Substitutions in a minibinder against a G2P N-terminal domain-containing protein

The target was Replication-associated protein G2P N-terminal domain-containing protein.

Target sequence: MIDNIKFFVLDKERFERDLKNNPLIDLKTSVSVSTGDYTEEYPKVAKHHNLEIRITKTTAYVKGSIHKYYNSIIGLGNHNYNDFSYRQWEIAINTLCEDLNIFKEHTRITNLEYGFNLECDFDPKELVEKLALMYNYKDHNRKHRFNGKGYYKEFEMTDYSLKIYDKSKQYNLADKKLTRIELKIIKARCLSSLGIVTLQEMTNHTFRGLFKRFLYCFNRILIIDSLKPPKDVRIDLMVLFTTCTNPNLWESLSYEDKLSQKRDFKKLIKKYSYDKVHTQLRDKILSKYHKLIK

Starting sequence of the 79-residue minibinder: MEEEEKKERKSEAKQQLKKIIQLLDTFVQLFEYFDEYSEDGDGGDDSPKDLEILAKALGIVLDFLEKAVKEFEEALKKR

Here is the predicted structure of the unmutated complex.
């Protein structure tokens, strides 16, 4: 469920001192090649498995995929295309905190990715490029470097984003149709509204809160089965379909016009069964959650 | 940083251009319905009413397109 995490260790001075004496960790800084003198004392950087440890004059943080870290410490390799349960999270975070002498209650989480790897009957590339259109009737970020590759969409909000991408292509899994759907929380205030400030609050209870938030967001992703309007329908329904699939035609509508258009478009989607992909994904998400939360 | 502001302005203009492209794609699709509708010959039991619906939709898309072009021109001038 969890992938990327970023958290600060609040007692920076203690943490830096402990890492200097830790045989698992090699802190590095800039050195002049010609003189052997330090060019700058900070930042100090270490890599522990796939995780980045960065220490500045005033701060210290750990960042990376806790899922890949878990797979690395148990010998499954440097990947995250398998499942990562709540219990596996507990093992990973407890091992990390023990090995680095981190007190969970003396941390601050700022970034968290929560999501699911889903194997479905449809092509992940087609889902990402063609069928996942909008989040809450707003377009995805078109500035992204993945534009034109068709493997990634991100629907950005102020405090979080939703990511959908083709995981099979990322790892060359020719025999699997693997899609990842992920809630990316980028503001500590969004985490605190879920009862999450430190690593100590990352419990079975708060994982259920993360799931409720994930499912709330997933239900607001517009995913349709086809970009082609229903055949042999009234022209007003063809026009409705064509206009509602363009995010720019939503932005200028009044509040009342948006409500009317949402209602009419939802009726059209339901009547012609344009929601089968969304329903299959939702059912897979529910099944996967119940498996991974135990 | 001055480079960060320049990148943000280029990104804004690129977003406006992408908005124009999306509106043009919708315009072309609506126009293709008109073309396909007139080729069937026998499907137009409410032909004048259907043409009015299409004309209203095309007019709305053109209004948004005009607005988007003006916003693009303004983004270019602010560089």
């Amino acid at each position: 469920m969890i992938d990327n995490i970023k958290f600060f260790v609040l007692d920076k001075e203690r943490f830096e001192r402990d890492l200097k004496n830790n045989p698992l960790i090699d802190l590095k800084t800039s050195v002049s090649v010609s003189t052997g003198d330090y060019t700058e004392e900070y930042p100090k950087v270490a890599k522990h498995h796939n995780l980045e440890i960065r220490i500045t004059k005033t701060t210290a943080y750990v960042k990376g995929s806790i899922h890949k870290y878990y797979n690395s410490i148990i010998g499954l390799g440097n990947h995250n295309y398998n499942d990562f349960s709540y219990r596996q999270w507990e093992i990973a975070i407890n091992t990390l905190c023990e090995d680095l002498n981190i007190f969970k209650e003396h941390t601050r989480i700022t970034n968290l990715e929560y999501g699911f790897n889903l194997e479905c009957d449809f092509d992940p590339k087609e889902l990402v490029e063609k069928l996942a259109l909008m989040y809450n009737y707003k377009d995805h970020n078109r500035k992204h470097r993945f534009n034109g590759k068709g493997y990634y969409k991100e629907f950005e909000m102020t405090d979080y984003s939703l990511k959908i991408y083709d995981k099979s292509k990322q790892y060359n899994l020719a025999d699997k149709k693997l899609t990842r759907i992920e809630l990316k929380i980028i503001k500590a205030r969004c985490l605190s509204s879920l009862g999450i400030v430190t690593l100590q609050e990352m419990t079975n209870h708060t994982f259920r809160g993360l799931f409720k938030r994930f499912l709330y967001c997933f239900n607001r992703i517009l995913i349709i089965d086809s970009l082609k309007p229903p055949k042999d329908v009234r022209i007003d329904l063809m026009v409705l379909f064509t206009t509602c699939t363009n995010p720019n035609l939503w932005e200028s509508l009044s509040y009342e016009d948006k409500l009317s258009q949402k209602r009419d478009f939802k009726k059209l989607i339901k009547k012609y069964s344009y929601d089968k992909v969304h329903t299959q994904l939702r059912d897979k998400i529910l099944s996967k959650y119940h498996k991974l939360i135990k | 940083m001055e480079e960060e502001e320049k990148k943000e302005r280029k990104s804004e203009a690129k977003q406006q251009l992408k908005k124009i492209i999306q509106l043009l794609d919708t315009f072309v699709q609506l126009f293709e319905y008109f073309d396909e509708y007139s080729e069937d010959g026998d499907g137009g039991d409410d032909s004048p009413k259907d043409l009015e619906i299409l004309a209203k939709a095309l007019g709305i898309v053109l209004d948004f397109l005009e607005k988007a072009v003006k916003e693009f021109e303004e983004a270019l001038k602010k560089r």

All structures and binding effects described here were predicted by computation, and none was measured.

1. The first candidate carried K18F+Q22M+L30W in binder helix 2. In the starting design, the initial reference, K18 lay against target R142, Q22 hydrogen-bonded to target N246 and N248, and L30 rested on target V239 and T242. Binding-wise, the variant was predicted to be impaired. It had no reliable bound structure, and the loss could not be assigned to any one substitution.

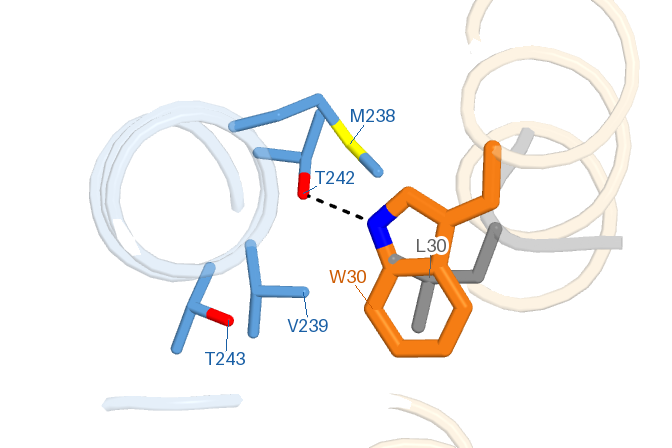
L30W is shown with the old side chain in gray, the new one in orange, and target M238, V239, T242 and T243 in blue. Only one of the repeated predictions is pictured each time, with dashes for its possible hydrogen bonds; some don't hold up in repeat predictions, and the text doesn't count them.

2. L30G removed the binder side chain that met target V239 and T242. Owing to this substitution, the modelled complex weakened. The binder could not be placed with confidence. Glycine probably gave up useful nonpolar packing and may also have loosened the helix.

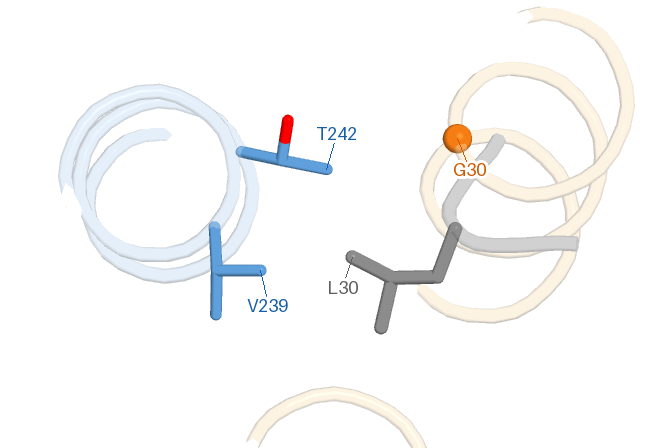
L30G is laid onto the reference pose beside target V239 and T242.

3. T26H replaced a helix 2 threonine that hydrogen-bonded to target N246. Predicted binding to the target under T26H was impaired. No dependable pose emerged, but the larger histidine ring may have been unable to make that bond in the space available.

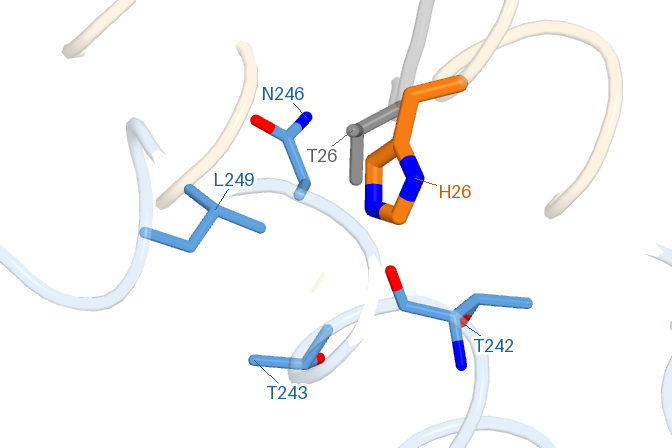
T26H appears with target T242, T243, N246 and L249.

4. S11F+L30N changed a loop serine that grazed target K143 and the leucine resting on target V239 and T242. In computed binding, the variant was impaired. Its placement was uncertain. Polar asparagine plausibly suited the valine surface poorly, although S11F may have contributed.

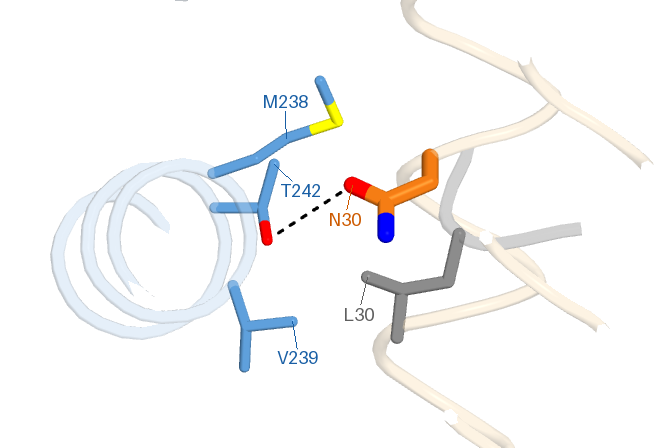
L30N is drawn beside target M238, V239 and T242.

5. Q22W+T26L altered two hydrogen-bonding residues of helix 2: Q22 had engaged target N246 and N248, and T26 target N246. Owing to this pair, the complex was predicted to weaken. The new contacts could not be established, but hydrophobic side chains were probably poor partners for the target's asparagines.

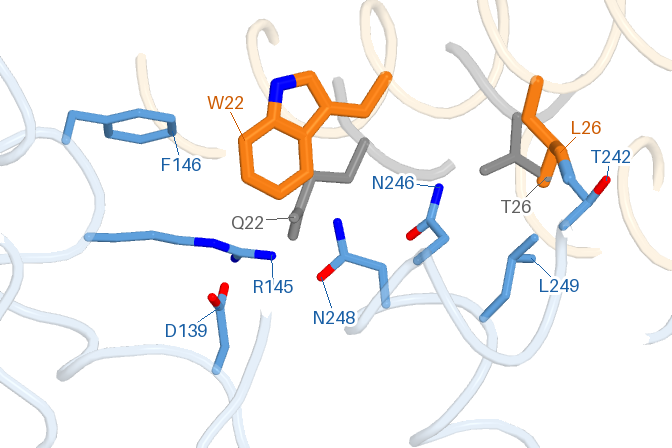
Q22W+T26L is shown among target D139, R145, F146, T242, N246, N248 and L249.

6. Y33D replaced a helix 2 tyrosine that covered target P229, I235, M238 and T242 and hydrogen-bonded to the last of these. Predicted binding under Y33D was roughly preserved, and the starting design remained the reference. Aspartate kept the hydrogen bond and still reached target P229 and M238, while binder F34 replaced L54 against target I235. The aromatic ring therefore seemed dispensable.

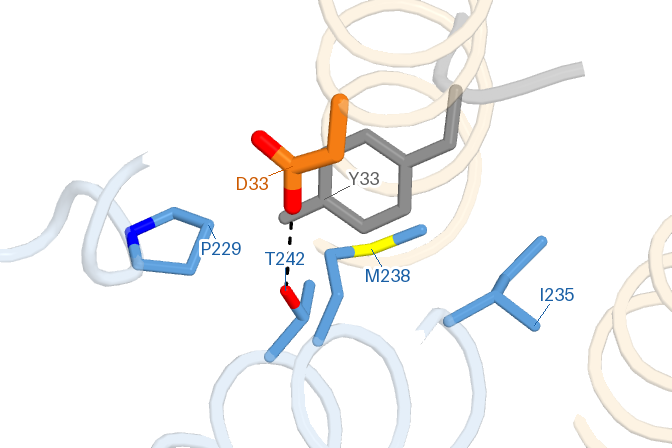
Y33D appears with target P229, I235, M238 and T242.

7. Q22E+F64Y changed the glutamine bonded to target N246 and N248, along with a helix 3 phenylalanine lying on target L249 and S252. Binding-wise, the variant was predicted to be greatly improved, and it became the reference. E22 retained both hydrogen bonds and added a salt bridge to target R142. Y64 kept the ring's packing, reached target N248, and hydrogen-bonded to the backbone of target L249 and S252. Each substitution apparently added polar interactions while conserving a shape that already fitted, though neither was tested alone.

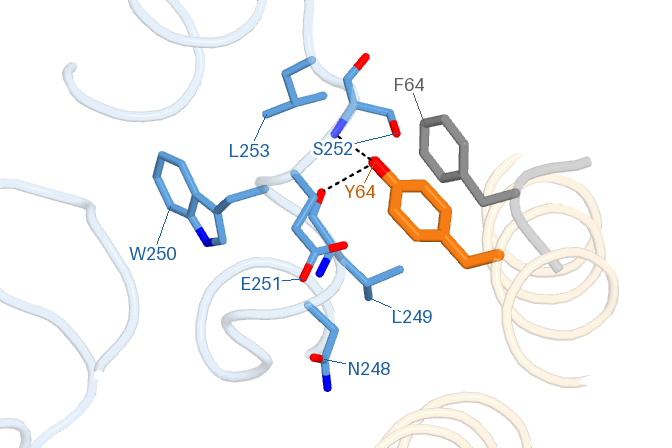
F64Y is shown against target N248, L249, W250, E251, S252 and L253.

8. K14L+Y33L+K77A replaced two helical lysines that had no steady target contact, and the tyrosine that now touched target I235, M238 and T242. Owing to these substitutions, the modelled complex strengthened, and this candidate became the reference. The pose shifted: L33 met target M238 without the former hydrogen bond to target T242, and binder Y37 settled on target I235. This repacking may have helped, but the individual effects were not separable.

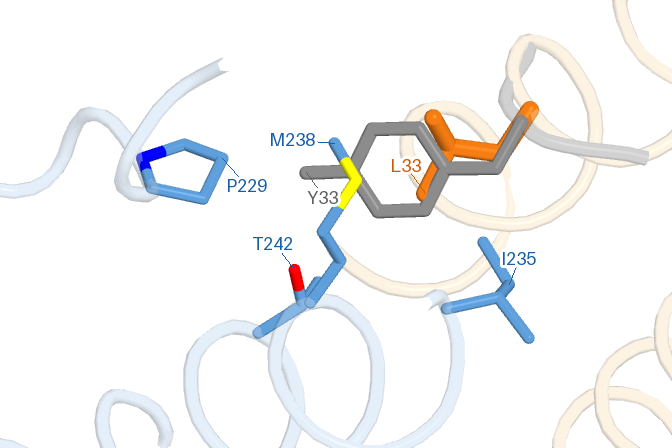
Y33L is drawn with target P229, I235, M238 and T242.

9. E22R+D50Y changed the glutamate that engaged target R142, N246 and N248, and a helix 3 aspartate lying against target I235. Predicted binding under this pair was severely impaired. No trustworthy pose was obtained. Arginine would be expected to repel target R142, although the bulk of Y50 may also have interfered.

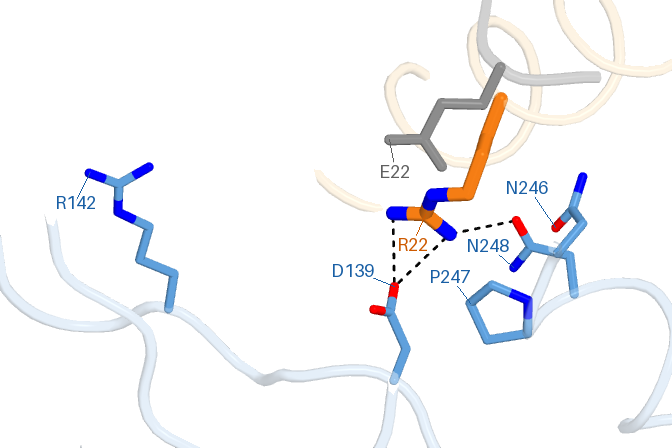
E22R appears near target D139, R142, N246, P247 and N248.

10. K18E reversed the charge of a helix 2 residue that had no steady target contact in the reference. In predicted binding, the variant was improved, and it became the reference. E18 likewise lacked a steady partner, while binder K7 gained packing against target Y152. Direct contacts did not explain the gain, though longer-range attraction to target R142 and K143 was one possibility.

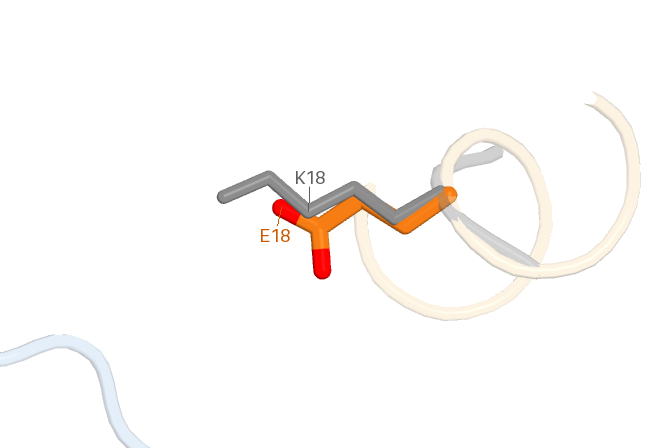
K18E is shown with no target residue near enough to be drawn.

11. L23K placed a charge in helix 2 where leucine had rested on target N248 and L249. Owing to L23K, the computed complex weakened. Lysine kept both contacts and added a hydrogen bond to target N248, but binder L33 lost target I235, and binder I53 lost target D236 and V239. The new bond probably could not repay the lost packing and the cost of partly burying a charge.

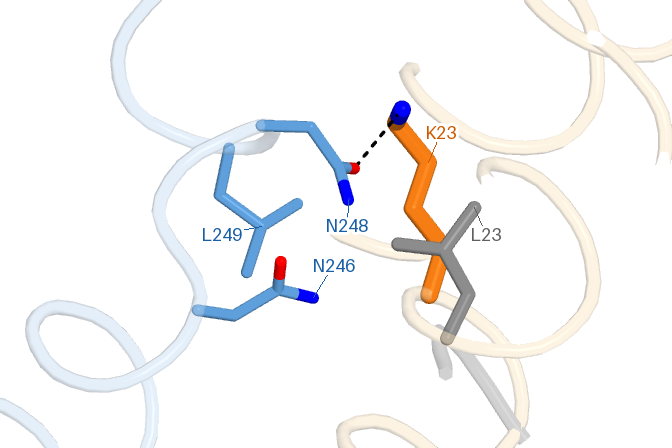
L23K is drawn beside target N246, N248 and L249.

12. S11I+L23K+I60F changed the leucine on target N248 and L249, plus loop residue S11 and helix 3 residue I60, neither in steady target contact. Modelled binding under these substitutions was greatly impaired. In a shifted pose, I11 met target K143 and F146, K23 bonded to target N248, and F60 reached target L253. However, binder E4 lost its salt bridge to target K184, and binder K6 its backbone hydrogen bond to target N147. These losses may have compounded the cost of L23K.

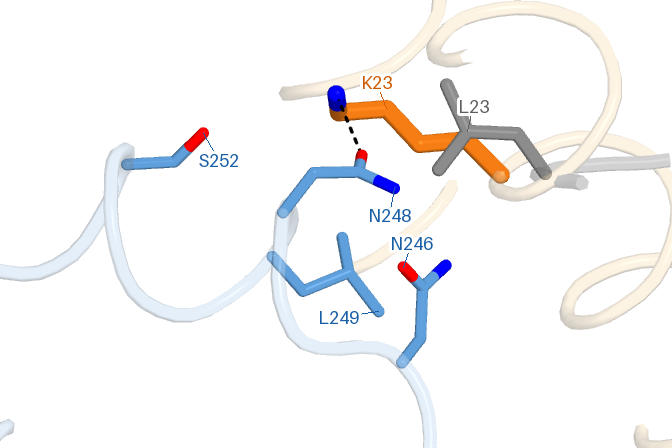
L23K appears with target N246, N248, L249 and S252.

13. D45E lengthened an acidic loop residue that had no steady target partner. Binding-wise, the variant was predicted to be essentially unchanged, and it was not carried forward. E45 also stayed free of the target, which probably explained the indifference.

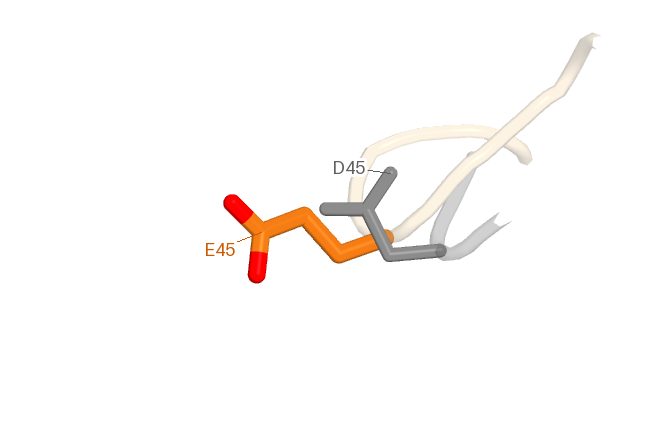
D45E is shown with no target residue close enough to appear.

14. Q15Y+L23K+I60F replaced a helix 2 glutamine touching target K143, the leucine on target N248 and L249, and the unengaged I60. Owing to this combination, the predicted complex weakened sharply. Y15 spanned target R142 and K143, K23 bonded to target N248, and F60 met target L253, but binder T26, L33 and I53 lost contact with target T242, I235 and V239, respectively. Both candidates combining L23K with I60F fared very poorly, casting suspicion on F60 without isolating it.

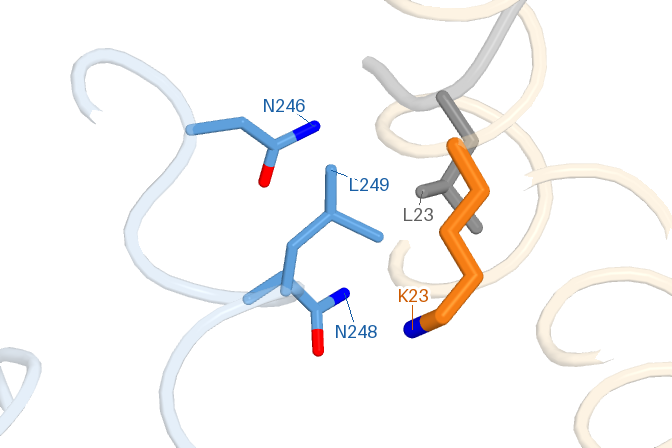
L23K is shown next to target N246, N248 and L249.

15. E8L+Y37Q+L54T changed a strand glutamate hydrogen-bonded to target R145 and N147, a helix 2 tyrosine on target I235, and a helix 3 leucine on target I235 and V239. Predicted binding under these substitutions was impaired. L8 kept the backbone bond to target R145 but lost the bond to target N147. Q37 still met target I235, whereas T54 only brushed its former partners. Either the missing bond or the thinner nonpolar packing could have been responsible.

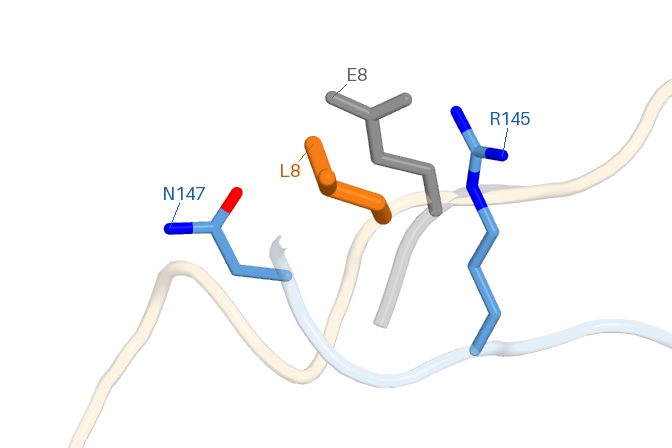
E8L is drawn with target R145 and N147.

16. K67R replaced a helix 3 lysine that skimmed target S252. With K67R, the modelled complex stayed about as stable as before, and the reference was retained. Arginine made similarly faint contact, while binder Y64 moved its packing and backbone hydrogen bond from target S252 to E251, apparently an even exchange.

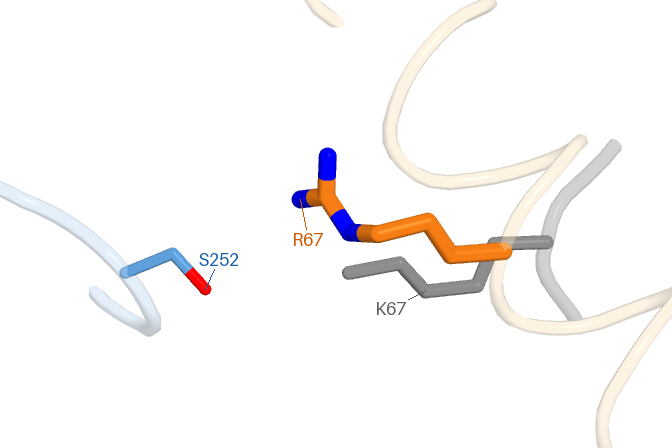
K67R appears beside target S252.

The best design was candidate 10, which carried K14L+K18E+Q22E+Y33L+F64Y+K77A. It was predicted to bind far better than the starting design, through a confidently modelled interface.

Final sequence: MEEEEKKERKSEALQQLEKIIELLDTFVQLFELFDEYSEDGDGGDDSPKDLEILAKALGIVLDYLEKAVKEFEEALAKR

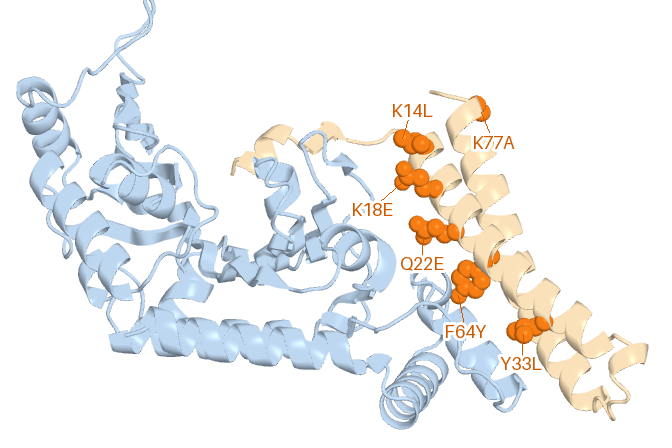
The whole final complex is shown with the target in pale blue, the binder in pale orange, and side chains that differ from the start as orange spheres.

Against this target, the predictions favored glutamate at binder position 22, engaging target R142, N246 and N248, together with tyrosine at 64, bonding to the backbone of target L249 and S252. Nearby on the binder, they favored leucine at 23, a small hydrogen-bonding threonine at 26, and glutamate over lysine at 18. The nonpolar target surface around I235, M238 and V239 was covered by binder L30, L33, Y37, I53 and L54, although position 33 had tolerated aspartate in the starting design. The binder's N-terminal segment added salt bridges, including E4 to target K184, and backbone pairing with target K143, R145 and N147.

The predictions disfavored glycine at binder position 30, histidine at 26 and lysine at 23. Less certainly, because they came in combinations, they also disfavored hydrophobic or positive residues at 22, tryptophan or asparagine at 30, and phenylalanine at 60. Overall, they favored adding polar partners while preserving side-chain shape, and avoiding new contacts that came at the expense of established ones.